# Side-chain swaps in a minibinder against ribosomal protein bL17

Target, bacterial large ribosomal subunit protein bL17: MRHRQSGRQLNRNSSHRKAMFRNMTISLVEHELIRTTLPKAKELRGYAEPLITLAKNDSVANRRLAFDRVRNKAAVGKLFTELGPRYQARPGGYIRILKCGYRTGDKAPMAYVELVDRPEPESYDDAGEE

Starting minibinder, 72 residues: QKLDPSKFKEEPEPKPGPDSIVEIDEKEVEADGENYLLIIFTFINPKGEKVKLYKLWKGDKFLGSLAIIKPQ

Backbone model:
Amino acid sequence: MRHRQSGRQLNRNSSHRKAMFRNMTISLVEHELIRTTLPKAKELRGYAEPLITLAKNDSVANRRLAFDRVRNKAAVGKLFTELGPRYQARPGGYIRILKCGYRTGDKAPMAYVELVDRPEPESYDDAGEE
Amino acid sequence: QKLDPSKFKEEPEPKPGPDSIVEIDEKEVEADGENYLLIIFTFINPKGEKVKLYKLWKGDKFLGSLAIIKPQ
Repeated sequence: MRHRQSGRQLNRNSSHRKAMFRNMTISLVEHELIRTTLPKAKELRGYAEPLITLAKNDSVANRRLAFDRVRNKAAVGKLFTELGPRYQARPGGYIRILKCGYRTGDKAPMAYVELVDRPEPESYDDAGEE
Repeated sequence: QKLDPSKFKEEPEPKPGPDSIVEIDEKEVEADGENYLLIIFTFINPKGEKVKLYKLWKGDKFLGSLAIIKPQ
């Protein structure tokens, strides 16, 4: 009865993790600068950068693939109409992570996650936050 | 505080102001033997008010949101 036992526990944890990073990715696409814990920031980059790479080639197939990952119509729209074109000439490295101190309550290491070349002034620097 | 899933509804969500940075965190919570994921967005809205927006998930199912707004 192998499949019954393993699937239930792993599926639940995996679903929560997918929901978390899906929401973080949507927020990053919408706002282009967010704040979270450093470990989540590092992992979010792995979820989000492939989506930006995908968005460089605007097609029905690629939009469907992106929607399967984020399940958010507005985020897919912005990915393909704004971010794909913006990063067309950049081979990768669309996301910058900047440490920004520790949260008082639980002492969690915090970080900003931002899109490079977003239409704002210069990115934050680690040296200024520690 | 005890999680009450019935307070989470699919209503229009408050949005951050143009200069606000959205902080995102999460928390697994239990109620009545069920495990939930609570995703927490903290930001400042366009009126300058601090917002905590809670989004409740069970597995891959979105159950709604709850916003707490503290006027400045």

The site combined a helical surface of the target, including His16, Ala19, Met20, Arg22, Asn23, Met24 and Lys40, with strands carrying Leu33 to Thr37, Arg103, Met110 and Tyr112. The binder met it with three strands and nearby loops. All structures and binding outcomes described here were computed, not measured.

Each candidate was made from, and ranked against, the best design up to that point, termed the baseline. All swaps were in the binder.

## Candidate 1: Trp57 to Phe

The first swap was Trp57 to Phe. It was predicted to hurt binding greatly. On the binder's third strand, Trp57 had rested against target Ala19 and Arg22, whereas the variant could not be placed reliably. The smaller ring may have covered this helix less well in the starting sequence, which remained the baseline.

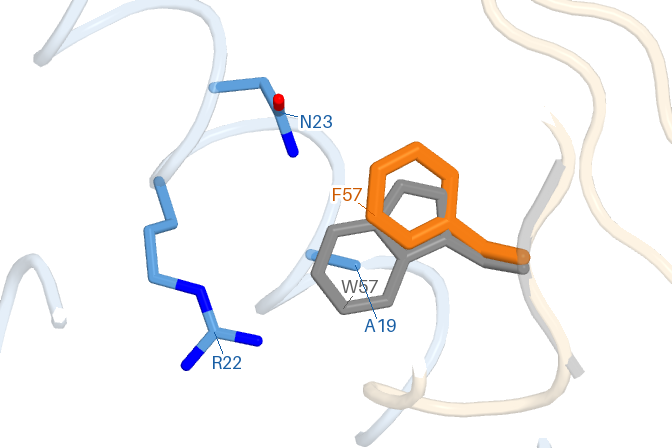
Trp57 to Phe, overlaid on the baseline pose, with the old side chain gray, the new one orange, and target Ala19, Arg22 and Asn23 blue. Throughout, dashed lines are the polar contacts of just the one model drawn; the text goes by what most predictions agree on, which may be fewer bonds.

## Candidate 2: Glu10 to Asn

When Glu10 to Asn was put into the binder, predicted affinity fell sharply. No dependable binding geometry emerged, and the swap was dropped. This loop glutamate had made no consistent contact with the target, so the contacts did not explain the loss.

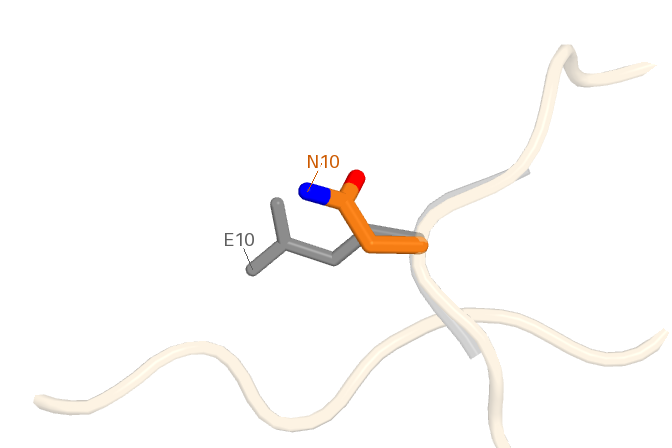
Glu10 to Asn, overlaid on the baseline pose, with no target residue near enough to draw.

## Candidate 3: Val22 to Tyr

Val22 to Tyr amounted to a large downgrade in predicted binding. The loop valine had lain against target His31 and shared a backbone hydrogen bond with target Arg35. The variant's placement was uncertain, perhaps because the bulky ring disturbed that close backbone pairing.

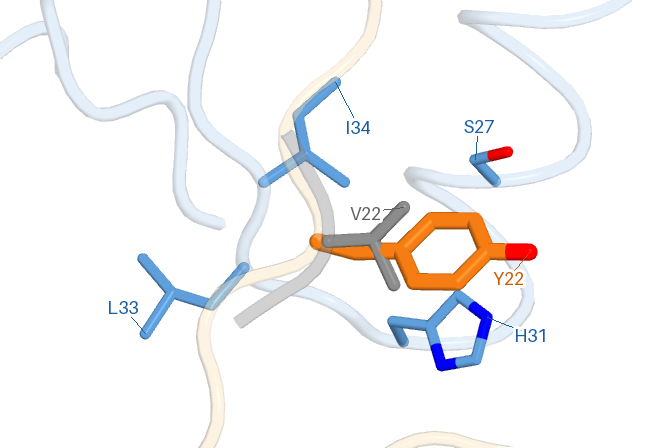
Val22 to Tyr beside target Ser27, His31, Leu33 and Ile34.

## Candidate 4: Glu26 to Lys

This candidate carried Glu26 to Lys, which severely hurt modelled binding. On the first strand, Glu26 had contacted target Met20 and formed a salt bridge with target Lys40. The variant had no reliable bound arrangement, consistent with repulsion between the two lysines.

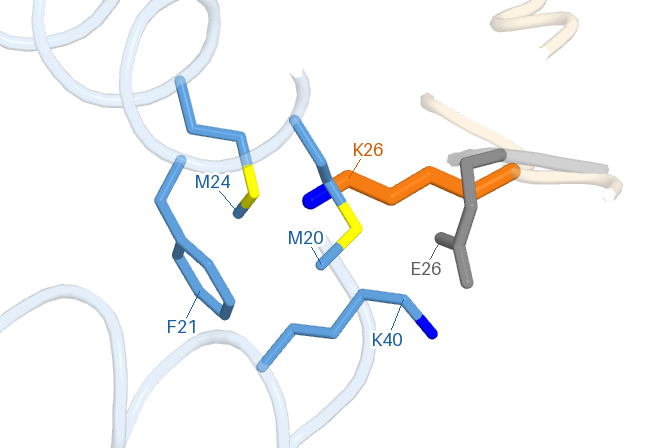
Glu26 to Lys, overlaid on the baseline pose, with target Met20, Phe21, Met24 and Lys40.

## Candidate 5: Ile24 to Gln

With Ile24 to Gln in the first strand, predicted affinity rose. Glutamine retained the contact with target Met24 and the backbone hydrogen bonds to target Arg35 and Thr36. It traded packing against target Ile34 for a hydrogen bond to target Ser27, while binder Leu37 gained contact with target Ala19. These additions may have outweighed the lost packing in this sequence. The candidate became the baseline.

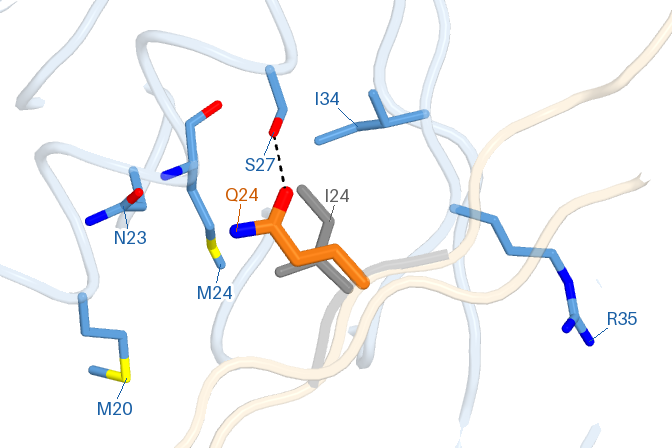
Ile24 to Gln among target Met20, Asn23, Met24, Ser27, Ile34 and Arg35.

## Candidate 6: Gln24 to Phe and Leu37 to Asn

Together, Gln24 to Phe and Leu37 to Asn were a major downgrade to computed binding, and left the complex poorly defined. Phenylalanine could not supply glutamine's hydrogen bond to target Ser27. On the second strand, a polar amide replaced a leucine that had packed against target His16, Ala19 and Met20. Either swap could have been responsible, and neither was kept.

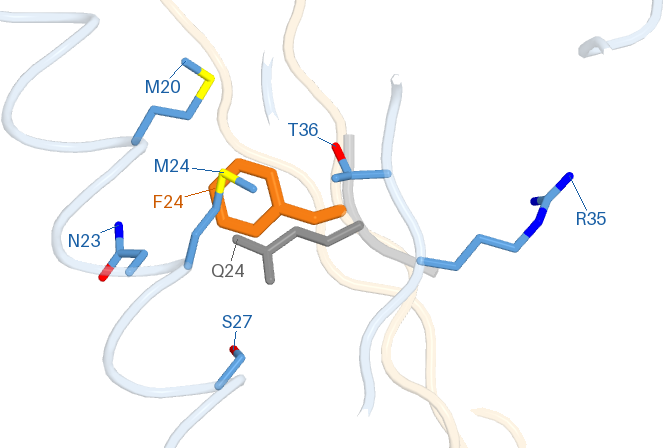
Gln24 to Phe among target Met20, Asn23, Met24, Ser27, Arg35 and Thr36.

## Candidate 7: Glu26 to Ala

Next came Glu26 to Ala, which was predicted to hurt binding substantially. Alanine lacked both the carboxylate that had paired with target Lys40 and much of the side chain that had touched target Met20, and no trustworthy placement resulted. Simply removing the acid, without reversing its charge, thus appeared costly.

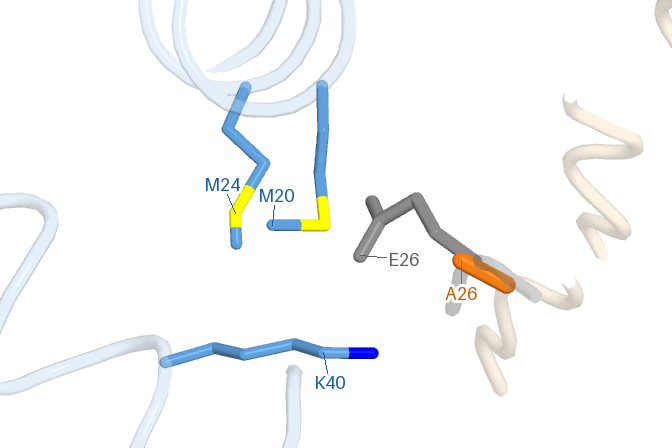
Glu26 to Ala, overlaid on the baseline pose, with target Met20, Met24 and Lys40.

## Candidate 8: Glu23 to Lys

When Glu23 to Lys was introduced, expected affinity dropped steeply. This first-strand glutamate had formed salt bridges with target Arg35 and Arg103 and leaned on target Met110. The variant's position was unresolved, plausibly because a positive charge now faced both arginines.

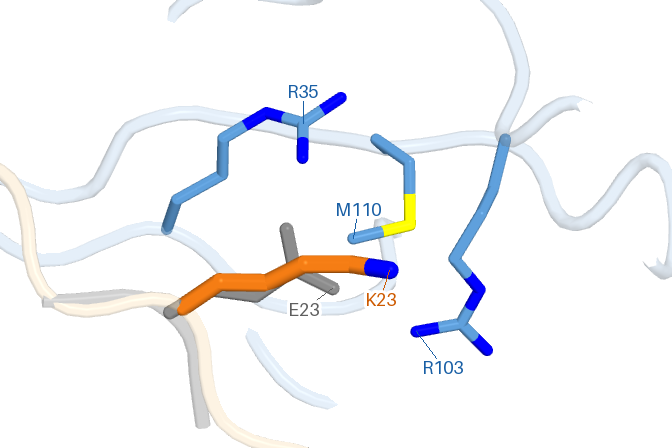
Glu23 to Lys, overlaid on the baseline pose, with target Arg35, Arg103 and Met110.

## Candidate 9: Lys27 to Glu and Trp57 to Phe

Lys27 to Glu with Trp57 to Phe represented an upgrade in predicted binding, and both were carried forward. Binder position 27, on the first strand, made no persistent target contact before or after. Trp57 had touched target Ala19 and Asn23 in the baseline, and Phe57 kept only Asn23, so the contacts did not account for the gain.

A more negative binder may have suited the basic site at longer range. However, although Phe57 alone had fared poorly in candidate 1, that sequence also differed at position 24, so Glu27 could not be credited separately.

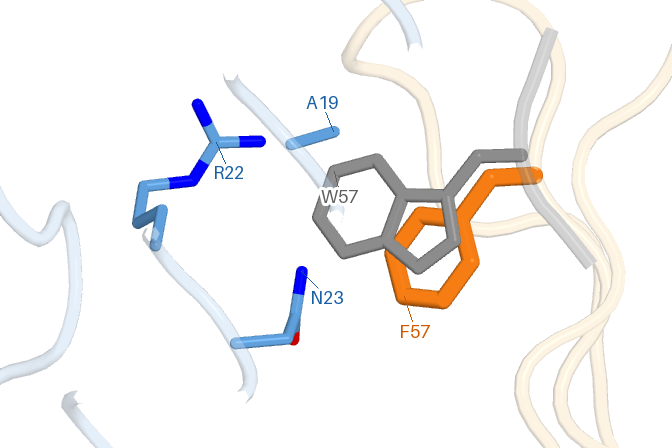
Trp57 to Phe beside target Ala19, Arg22 and Asn23.

## Candidate 10: Glu26 to Asp

The swap here was Glu26 to Asp. It helped modelled binding and entered the baseline. Like glutamate, aspartate lay against target Met20 and formed a salt bridge with target Lys40. The unchanged partners offered no direct explanation, although a shorter side chain may have given up less flexibility on making the same pairing.

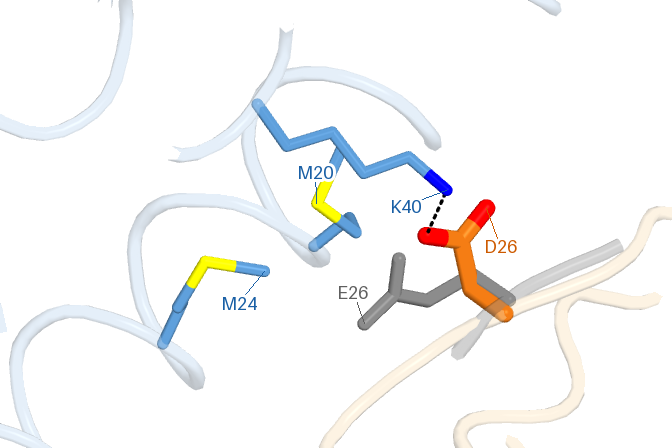
Glu26 to Asp beside target Met20, Met24 and Lys40.

## Candidate 11: Leu37 to Asn and Asp60 to His

When the binder received Leu37 to Asn and Asp60 to His, predicted affinity fell far below the baseline. Leu37 had provided a nonpolar surface for target His16, Ala19 and Met20, and loop residue Asp60 had formed a salt bridge with target Arg22. No well-defined complex was obtained. Both candidates containing Asn37 fared badly, which suggested a need for leucine's packing, but neither isolated that swap.

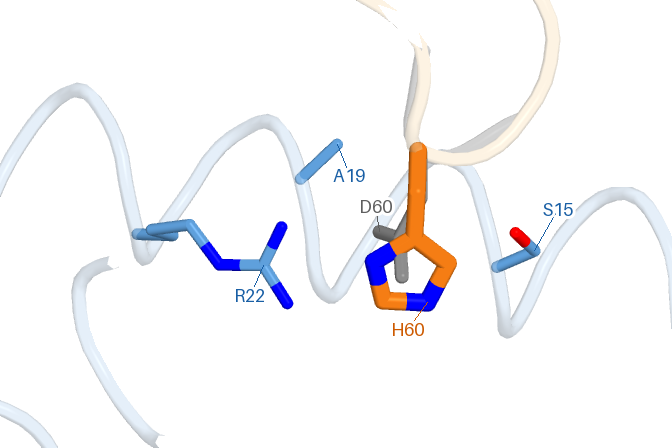
Asp60 to His, overlaid on the baseline pose, with target Ser15, Ala19 and Arg22.

## Candidate 12: Asp26 to Tyr

Asp26 to Tyr ranked as a large downgrade in computed binding. Tyrosine settled against target Met20 and Met24 and hydrogen-bonded to the backbone of the former. However, the salt bridge from position 26 to target Lys40 disappeared, as did the one from neighbouring binder Asp25. The new packing apparently could not replace those charge pairs.

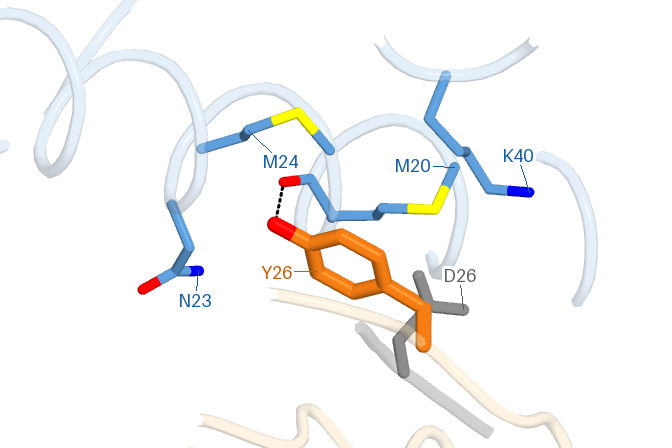
Asp26 to Tyr beside target Met20, Asn23, Met24 and Lys40.

## Candidate 13: Gln24 to Val

This candidate carried Gln24 to Val, which left predicted binding about the same. Valine preserved the backbone hydrogen bonds and the contact with target Met24, and touched target Ile34 instead of bonding to target Ser27. Binder Leu37 lost its contact with target Ala19. Gains and losses seemed to cancel, and the baseline kept Gln24.

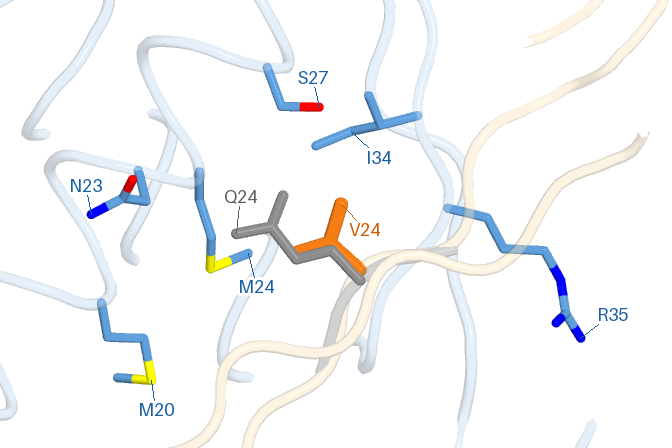
Gln24 to Val among target Met20, Asn23, Met24, Ser27, Ile34 and Arg35.

## Candidate 14: Asp19 to Trp

Once Asp19 to Trp was in place, modelled affinity fell sharply. The loop aspartate had no stable target partner, yet the variant could not be positioned with confidence. The contacts left this unexplained; a change in loop shape or the loss of negative charge may have contributed.

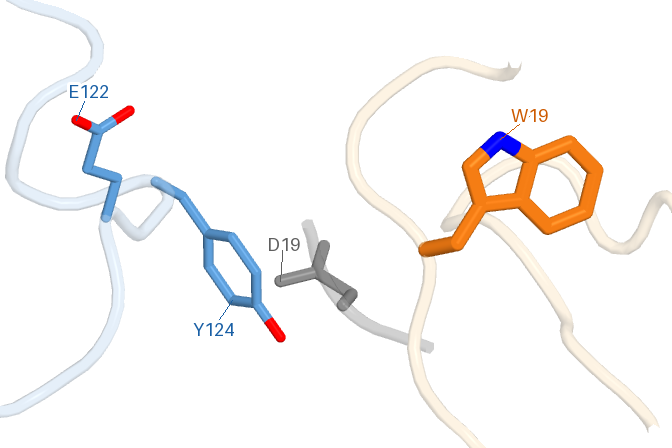
Asp19 to Trp, overlaid on the baseline pose, with target Glu122 and Tyr124.

## Candidate 15: Gln24 to Ile

Gln24 to Ile, a return to the starting residue, counted as an upgrade in predicted binding and was adopted. Isoleucine gave up the hydrogen bond to target Ser27, packed against target Met24 and Ile34, and kept the backbone bonds. Elsewhere, binder Ile39 reached target Met20, and binder Phe57 took over contact with target Ala19 from binder Leu37.

The preference seen in candidate 5 was therefore reversed. The binder had since acquired Asp26, Glu27 and Phe57, which may have shifted the fit in favor of nonpolar packing.

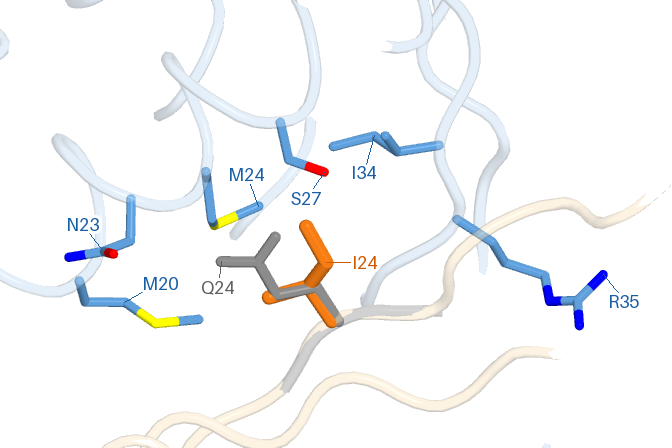
Gln24 to Ile among target Met20, Asn23, Met24, Ser27, Ile34 and Arg35.

## Candidate 16: Asp19 to Gly and Asp26 to Tyr

Asp19 to Gly was combined with Asp26 to Tyr. The pair was predicted to hurt binding greatly. Gly19 only grazed target Glu122, while Tyr26 lay against target Met20 and Lys40 without a salt bridge. Tyr26 had been unfavorable alone in candidate 12, making it a likely contributor, but the effect of Gly19 remained unknown.

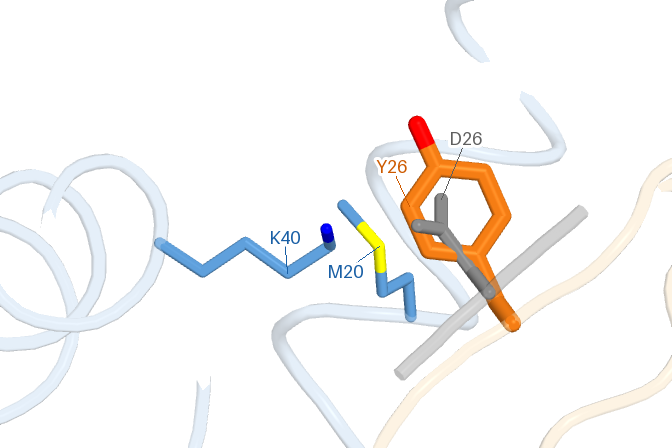
Asp26 to Tyr beside target Met20 and Lys40.

## Candidate 17: Asp26 to Trp and Phe57 to Asp

When Asp26 to Trp and Phe57 to Asp were introduced together, predicted affinity fell. Trp26 contacted target Met20 and Lys40 but offered no negative charge. Asp57 merely brushed target His16, Ala19 and Asn23, where phenylalanine had packed against the latter two. Binder Leu37 regained target Ala19, and binder Ile39 lost target Met20. The missing salt bridge, the thinner packing or both could have caused the decline, and the baseline stood.

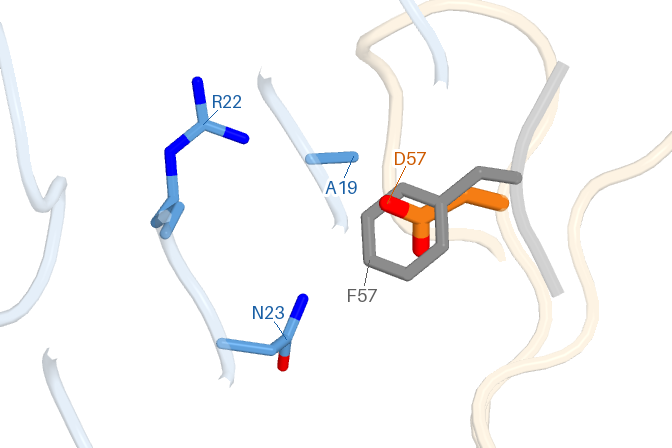
Phe57 to Asp beside target Ala19, Arg22 and Asn23.

## Final design: Glu26 to Asp, Lys27 to Glu and Trp57 to Phe

Candidate 15 was the best overall. It ranked far above the start in predicted binding, and its interface was modelled with confidence.

Final sequence: QKLDPSKFKEEPEPKPGPDSIVEIDDEEVEADGENYLLIIFTFINPKGEKVKLYKLFKGDKFLGSLAIIKPQ

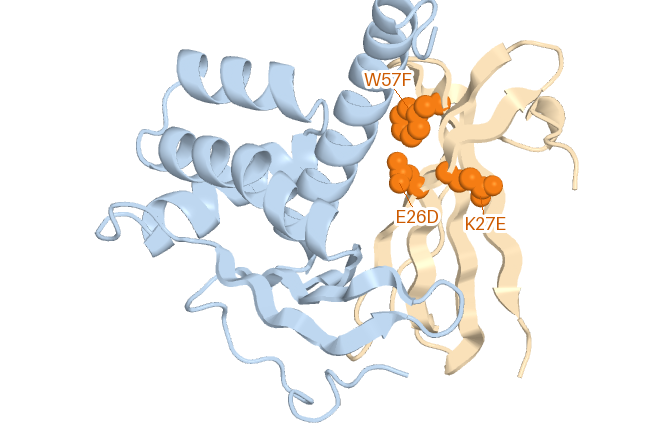
The whole final complex, with the target pale blue, the binder pale orange, and side chains that differ from the start as orange spheres.

## What the predictions favored against bL17

The predictions favored an acidic first strand facing the target's basic residues. Binder Glu23 paired with target Arg35 and Arg103, binder Asp25 with target Lys40 and Arg103, and binder Asp26 with target Lys40. Aspartate outranked glutamate at position 26.

Binder Val22 and Ile24 supplied backbone pairing with target Arg35, flanked by nonpolar contacts from binder Pro16 and Ile21. The preferred side chain at position 24 depended on its surroundings, with isoleucine ahead in the final sequence and glutamine ahead in the starting one.

Along the target helix from His16 to Asn23, the best design used hydrophobic Leu37, Ile39 and Phe57, although Phe57 was accepted only alongside Glu27. At the edge of this patch, binder Glu28 and Gly59 hydrogen-bonded to target His16, and binder Asp60 paired with target Arg22.

In the binder, the predictions disfavored lysine at 23 or 26, every nonacidic residue tried at 26, and tyrosine at 22. Polar replacements at 37 and 57, phenylalanine at 24 and histidine at 60 also warranted caution, though they were tested only in pairs. Glu10 to Asn and Asp19 to Trp were both strongly disfavored, so loop acids without a lasting target contact could not be assumed free to change.